How does a binder grip a surface that offers so few large side chains? The site on this target, a VOC domain-containing protein from Bacteroidota, centres on a helix rich in glycine and alanine, with one prominent leucine and accessible backbone. Charged residues lie nearby, so a binder must reconcile close nonpolar contact with polar surroundings.

Target sequence: MAIELVNWVEIPVQNMVRARKFYEAVFEFSLADVEIDGVTYPCFPNKNDDGFSGALVQYDFTSPGRSGALVYFAASPDVATMLGRVLAAGGNIIRERTEIAPGFGYYALFEDSEGNTLALQGME

Starting binder, a nanobody: QVQLVESGGALVQPGGSLRLSCAASGFTFPILAGRWYRQAPGKEREWVAGMTYSNGYTSYEDSVKGRFTISRDDARNTVYLQMNSLKPEDTAVYYCNVYSRRNYWGQGTQVTVSS

Here is the predicted structure of the unmutated complex.
Amino acid sequence: MAIELVNWVEIPVQNMVRARKFYEAVFEFSLADVEIDGVTYPCFPNKNDDGFSGALVQYDFTSPGRSGALVYFAASPDVATMLGRVLAAGGNIIRERTEIAPGFGYYALFEDSEGNTLALQGME
Amino acid sequence: QVQLVESGGALVQPGGSLRLSCAASGFTFPILAGRWYRQAPGKEREWVAGMTYSNGYTSYEDSVKGRFTISRDDARNTVYLQMNSLKPEDTAVYYCNVYSRRNYWGQGTQVTVSS
Repeated sequence: MAIELVNWVEIPVQNMVRARKFYEAVFEFSLADVEIDGVTYPCFPNKNDDGFSGALVQYDFTSPGRSGALVYFAASPDVATMLGRVLAAGGNIIRERTEIAPGFGYYALFEDSEGNTLALQGME
Repeated sequence: QVQLVESGGALVQPGGSLRLSCAASGFTFPILAGRWYRQAPGKEREWVAGMTYSNGYTSYEDSVKGRFTISRDDARNTVYLQMNSLKPEDTAVYYCNVYSRRNYWGQGTQVTVSS
């Protein structure tokens, strides 16, 4: 049985209302509000839509930024299309669509509405 | 030097329409996206609508979908926001934002929706 190494991803935000608008526009879905210990988190669906893969968060021990772990979101339908949604929603390009290697697909780097550096990856 | 000049803000009654314009000039690098933001008194500036220049993709904040339309005129290098069925909650200063390797902002234009 394979072990899944990443159970959950959290994206720090400065302004939750602004961040929800950005991520809902880019991914074209509504984030689900989940209450955990009296705190409500906007959560990303997992791939089977039967649970959650992460959340937008506001903590005092982390903040939006350009350092640390780099999350690669799965691009849908493709990297160029999703990067366009990033631009329309007020994000910025750090790296345009770039081929990784033959057969390994494409990636791009962007800055979200909060100042985080993030990535898209897909086969197109 | 880069300039963004906004116009079209006015006082209008609920249910009315306005068209905002944002004339862009002085850009050396290609414009990749045009966007509109708004800021109501005592609130933070919020994204309203955006458009990519490459393929014309548009995106809107939920409360304005079906009422607002972002567009552009390439010959005049101008971004527009057509606002229909205006409501009092649309009252704000509206800002044009253009992305061309970095963000550029206009000065803002006041829209007031009141009886």

Numbering runs sequentially along each chain, not by an antibody scheme. All structures and changes in binding described here are computed, and none is measured.

Initially, the binder's CDR loops and framework W47 cover the target's G84 to I93, while framework glutamates reach the target's N15, R18 and K21. Each variant makes replacements in the best binder so far, called the incumbent.

## Variant 1: G50→M/M51→I

Binder G50 and M51, in CDR2, only graze target A88. What happens with G50→M/M51→I?

Prediction: The variant is far inferior by the score, and no reliable binding pose emerges. Methionine may need room that glycine leaves free, though neither replacement is tested alone.

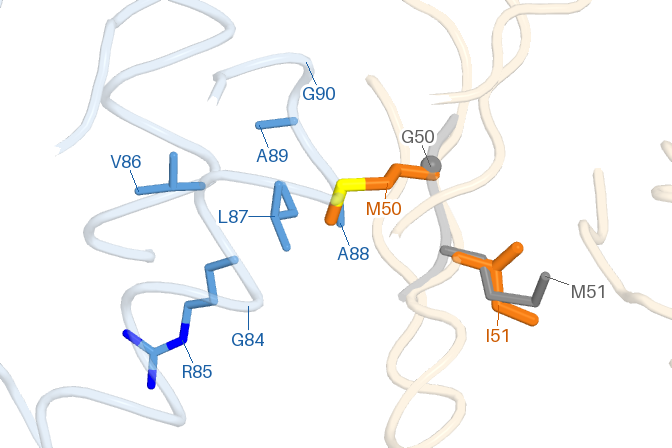
G50→M/M51→I laid onto the earlier pose near target G84 to G90, with old side chains gray, new ones orange and target residues blue. Here and below, any dashes link polar atoms that lie close in one sampled model; the discussion ignores those that don't recur across predictions.

## Variant 2: T52→L/N55→D

In CDR2, T52 rests against target G84, while N55 has no steady target contact. How does T52→L/N55→D fare?

Prediction: Superior by the score, this becomes the incumbent. L52 touches target G84 and L87, and binder L32 now meets L87 too. D55 makes no steady contact. Better nonpolar coverage is plausible, but the added charge could also contribute.

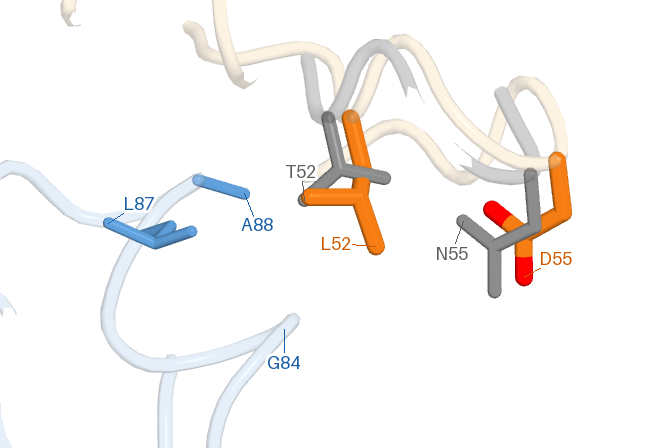
T52→L/N55→D with target G84, L87 and A88.

## Variant 3: R35→Y/Y57→S

CDR1's R35 hydrogen-bonds to the backbone of target L87 and G91 and lies against G90. CDR2's Y57 covers target R85 and A88 and hydrogen-bonds to E28. What does R35→Y/Y57→S do?

Prediction: By the score it is far inferior, and its placement is uncertain. Tyrosine probably cannot reproduce arginine's backbone bonds, and serine lacks a ring's reach. Either loss could be responsible.

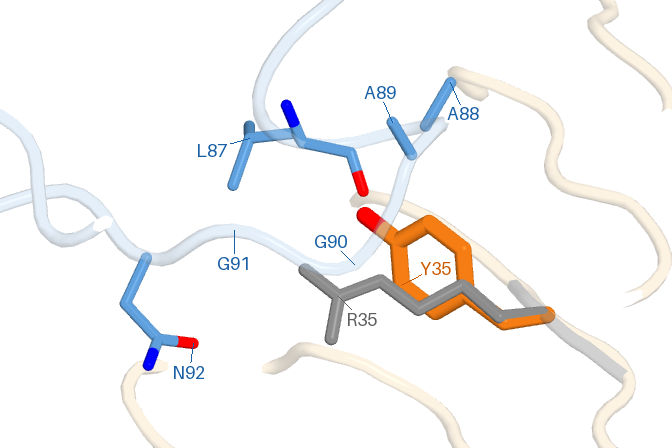
R35→Y laid onto the earlier pose near target L87 to N92.

## Variant 4: L32→V/G50→K

CDR1's L32 touches target L87, and binder G50 skims A88. Does L32→V/G50→K suit this surface?

Prediction: The result is far inferior by the score, with no dependable pose. Valine shortens the reach toward L87, while lysine may force bulk and charge into a tight space.

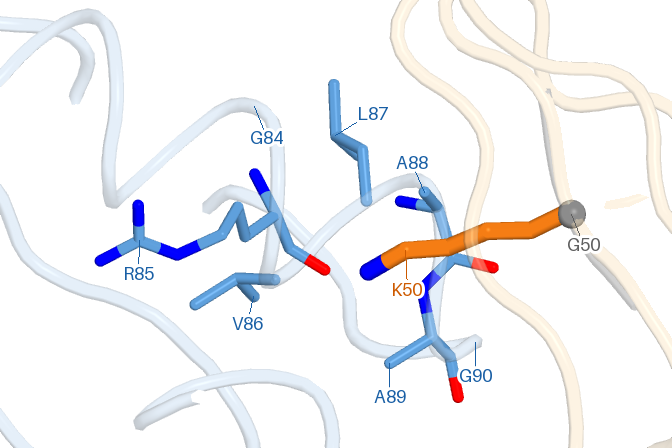
G50→K laid onto the earlier pose near target G84 to G90.

## Variant 5: L32→I/G50→P

With binder L32 still against target L87 and G50 near A88, how does L32→I/G50→P compare?

Prediction: This pair is far inferior by the score and cannot be placed with confidence. Proline may distort the binder's backbone, although isoleucine's different branching could matter too.

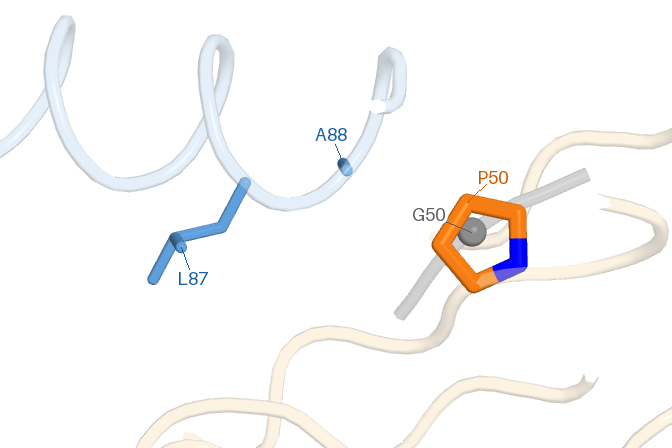
G50→P with target L87 and A88.

## Variant 6: Y57→W

Binder Y57 lies across target R85 and A88 and hydrogen-bonds to E28. What does the larger ring of Y57→W bring?

Prediction: Tryptophan is inferior by the score. It touches target A25, R85, A88 and A89 but makes no bond to E28. Binder R35 trades contact with target G90 for L87 and N92, and binder E44 loses target N15 and R18. The ring seems to fit at the expense of interactions elsewhere.

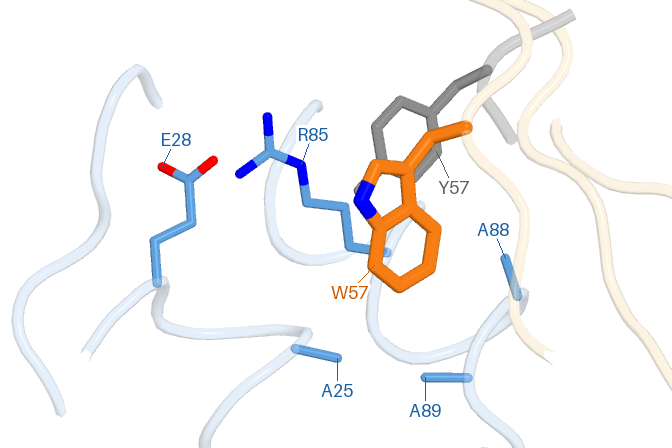
Y57→W with target A25, E28, R85, A88 and A89.

## Variant 7: S54→D

S54, in CDR2, has no steady contact with the target. Does S54→D matter?

Prediction: The variant is superior by the score and takes over as incumbent. D54 has no steady partner either, so contacts do not explain the gain. Loop conformation or longer-range electrostatics might.

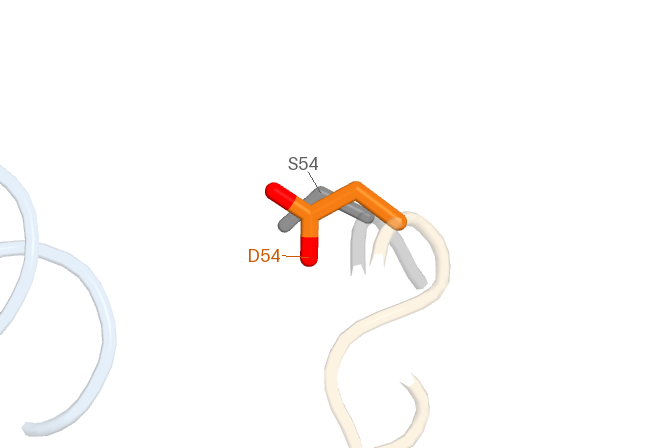
S54→D, with no target residue close enough to draw.

## Variant 8: Y57→K

In this incumbent, binder Y57 rests on target R85 and A88. What follows from Y57→K?

Prediction: Lysine proves far inferior by the score, leaving the pose unresolved. A flexible chain probably substitutes poorly for a flat ring, and its charge may be unwelcome beside R85.

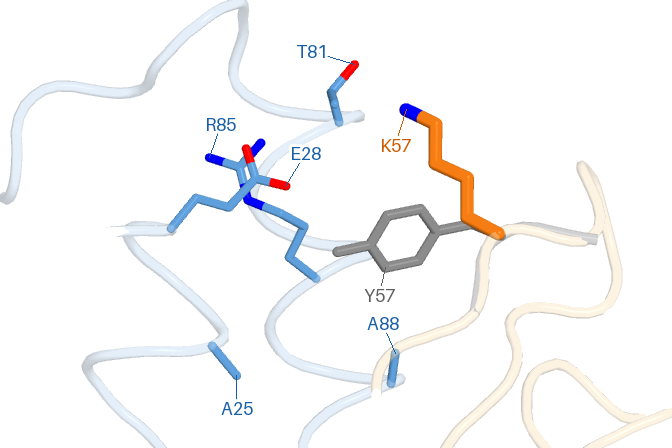
Y57→K laid onto the earlier pose near target A25, E28, T81, R85 and A88.

## Variant 9: Y57→W/Y99→F

Binder Y57 covers target R85 and A88. CDR3's Y99 touches target L87 and N92 and hydrogen-bonds to the backbone of I93. How does Y57→W/Y99→F perform?

Prediction: It is inferior by the score. W57 touches only R85, while F99 contacts L87, N92 and I93 but lacks the hydroxyl for the backbone bond. Since W57 alone was unfavorable earlier, the cost of that hydroxyl remains uncertain.

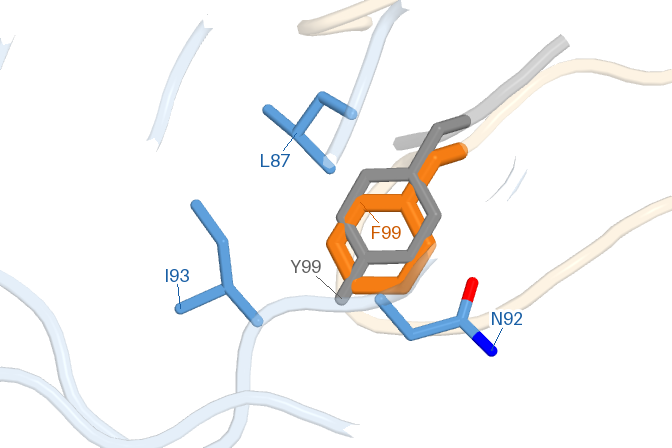
Y99→F with target L87, N92 and I93.

## Variant 10: L32→K/R35→N/Y57→W

Binder L32 meets target L87, R35 bonds to the L87 and G91 backbone, and Y57 covers R85 and A88. What comes of L32→K/R35→N/Y57→W?

Prediction: The combination is far inferior by the score and yields no trustworthy pose. Asparagine may be too short to reach the backbone, but the other replacements could share the blame.

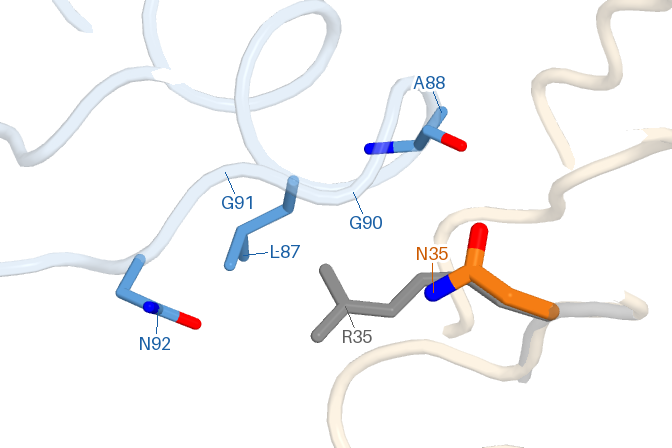
R35→N laid onto the earlier pose near target L87, A88, G90, G91 and N92.

## Variant 11: L52→N

Binder L52 now lies against target G84, L87 and A88. How does the similarly sized L52→N compare?

Prediction: By the score, asparagine is far inferior, with no convincing pose. This patch probably wants nonpolar contact, which leucine and the original threonine's methyl group can supply but an amide cannot.

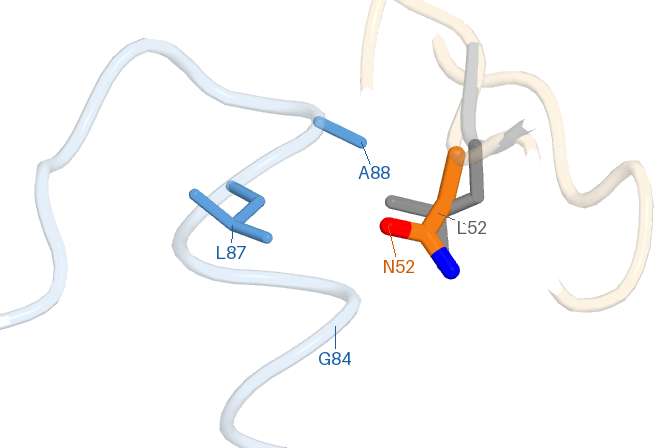
L52→N laid onto the earlier pose near target G84, L87 and A88.

## Variant 12: Y99→K

Binder Y99 leans on target L87 and N92 while bonding to the I93 backbone. What changes with Y99→K?

Prediction: The replacement is inferior by the score. K99 merely brushes L87 and N92, the backbone bond disappears, and binder L32 loses L87. The tyrosine may both grip the target and support neighboring contacts.

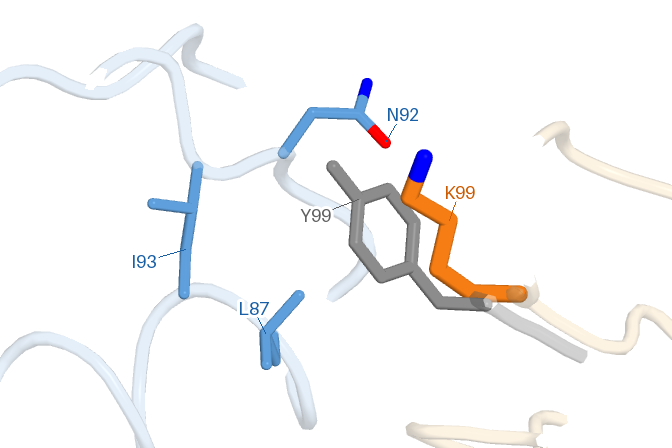
Y99→K with target L87, N92 and I93.

## Variant 13: A33→M/L52→D/Y57→V

CDR1's A33 touches target L87, binder L52 covers G84, L87 and A88, and Y57 meets R85 and A88. Where does A33→M/L52→D/Y57→V lead?

Prediction: The design is far inferior by the score, and its position on the target is unclear. Crowding at 33, buried charge at 52 and the missing ring at 57 are all possible causes.

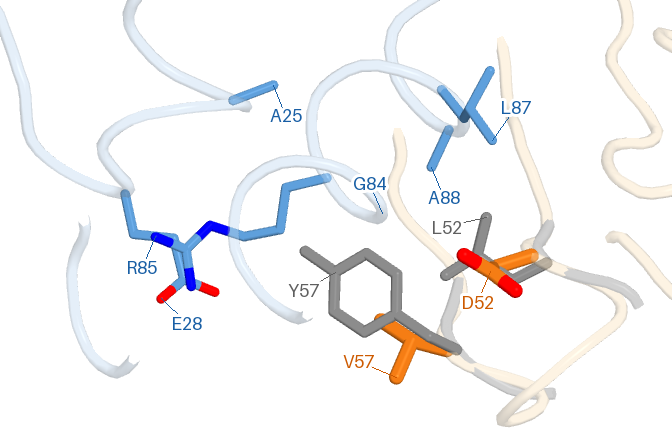
L52→D/Y57→V laid onto the earlier pose near target A25, E28, G84, R85, L87 and A88.

## Variant 14: L32→Y/L52→T/R101→D

Binder L32 touches target L87, L52 covers G84, L87 and A88, and CDR3's R101 has no steady partner. What is the effect of L32→Y/L52→T/R101→D?

Prediction: It is superior by the score and becomes the incumbent. Y32 spans target L87, I93 and E96, hydrogen-bonding to E96. T52 keeps G84 and L87, while D101 makes no steady contact. Tyrosine's longer reach and polar tip offer a likely explanation, though its effect is not isolated.

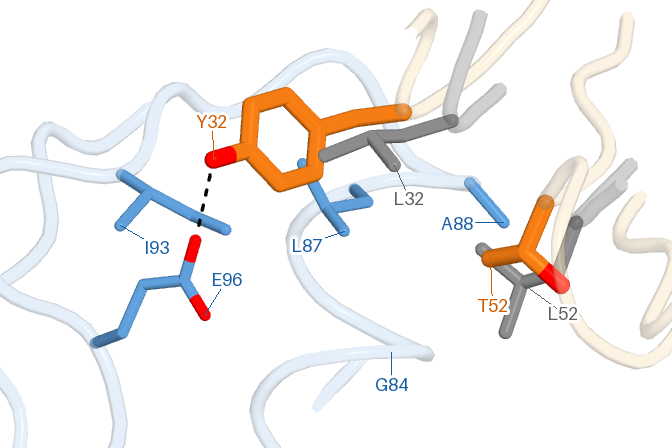
L32→Y/L52→T with target G84, L87, A88, I93 and E96.

## Variant 15: Y32→L/T52→I/D101→G

Binder Y32 touches target L87 and I93 and bonds to E96, T52 meets G84 and L87, and D101 has no steady partner. How does Y32→L/T52→I/D101→G fare?

Prediction: This variant is far inferior by the score. I52 adds contact with target A88, but L32 only grazes L87, and G101 remains without a partner. Losing tyrosine's reach plausibly hurts, as might removing the charge at 101.

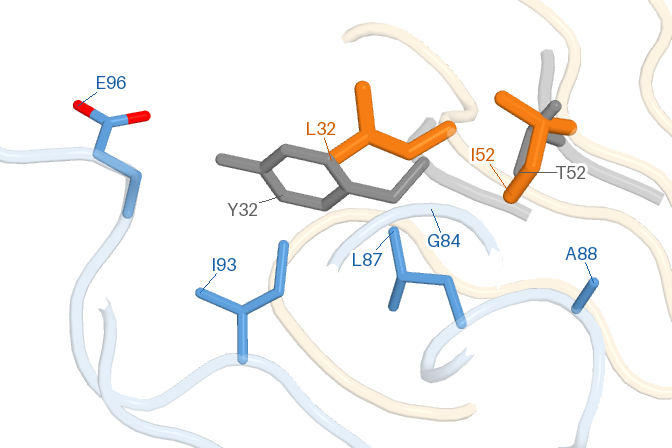
Y32→L/T52→I with target G84, L87, A88, I93 and E96.

## Variant 16: I31→R

CDR1's I31 makes no steady target contact. What does I31→R do?

Prediction: The two designs are about level by the score, so the incumbent stays. R31 finds no steady partner either, suggesting that this position lies outside the interface.

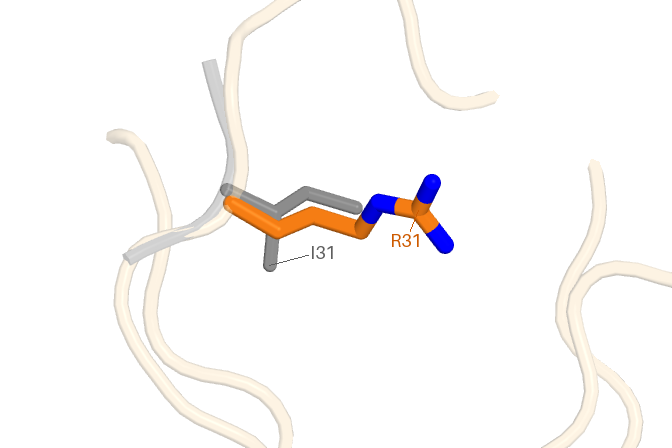
I31→R, with no target residue near enough to show.

## Variant 17: Y57→E

Binder Y57 lies against target R85 and A88. How does an acid serve there, in Y57→E?

Prediction: Glutamate is far inferior by the score, without a credible pose. Both charges have now fared badly here, suggesting that the ring's surface matters more than pairing with R85.

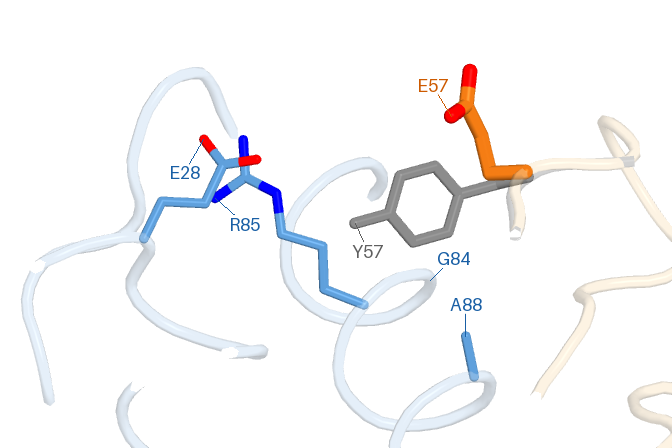
Y57→E laid onto the earlier pose near target E28, G84, R85 and A88.

## Variant 18: Y32→F/R35→V/M51→S

Binder Y32 spans target L87, I93 and E96, R35 bonds to the L87 and G91 backbone, and M51 grazes A88. What results from Y32→F/R35→V/M51→S?

Prediction: The outcome is far inferior by the score, and the binder shifts. F32 moves to target A80 and T81, V35 touches L87 without the backbone bonds, and S51 still grazes A88. Binder E44 loses target N15 and R18. The lost hydrogen bonds at 32 and 35 may have held the binder in register.

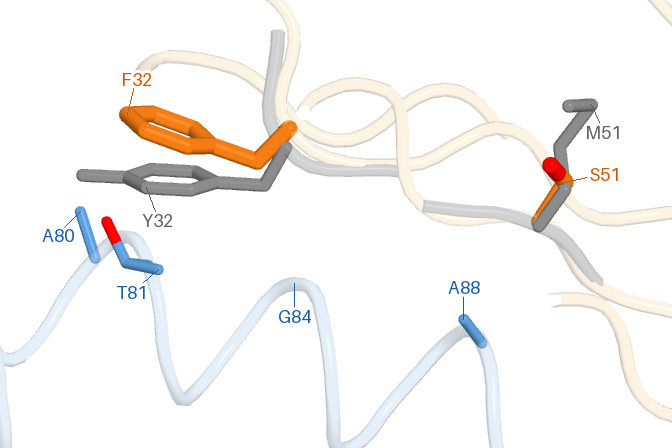
Y32→F/M51→S, with the old binder laid onto the new pose near target A80, T81, G84 and A88.

## What this target wants

Variant 14 is the best overall, far superior to the start by the score and with a confidently modelled interface. It carries L32→Y/S54→D/N55→D/R101→D, with position 52 back to threonine.

Final binder: QVQLVESGGALVQPGGSLRLSCAASGFTFPIYAGRWYRQAPGKEREWVAGMTYDDGYTSYEDSVKGRFTISRDDARNTVYLQMNSLKPEDTAVYYCNVYSDRNYWGQGTQVTVSS

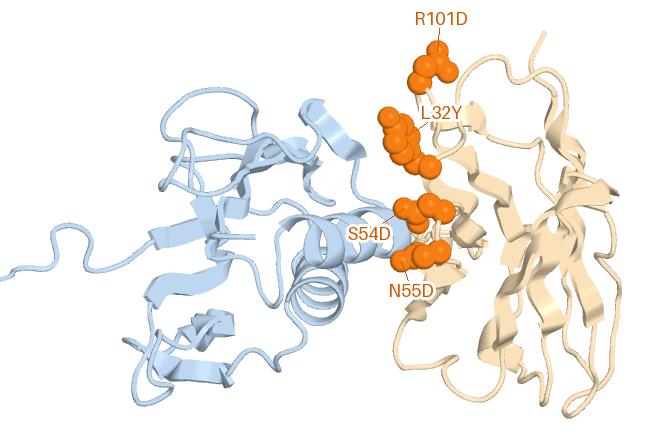
The final complex, with target pale blue, binder pale orange and side chains that differ from the start as orange spheres.

The predictions favor surrounding target L87 with binder Y32, A33, T52 and Y99, and securing that patch with hydrogen bonds: Y32 to target E96, R35 to the L87 and G91 backbone, and Y99 to the I93 backbone. Position 52 needs some nonpolar surface, as threonine or leucine provides. At 57, against target R85 and A88, tyrosine is preferred to every alternative tried.

Several contacts persist without being tested by replacement. Binder W47 covers target A88 and A89, N103 bonds to target N92, E44 engages target N15 and R18, and E46 and E61 pair with target K21. Aspartates at binder 54, 55 and 101 accompany predicted gains without steady contacts, although only D54 is tested alone.

The predictions argue against charge at 57, asparagine at 52 and lysine at 99. They also favor keeping G50 and R35, with less certainty, because every unfavorable replacement of either comes with other changes.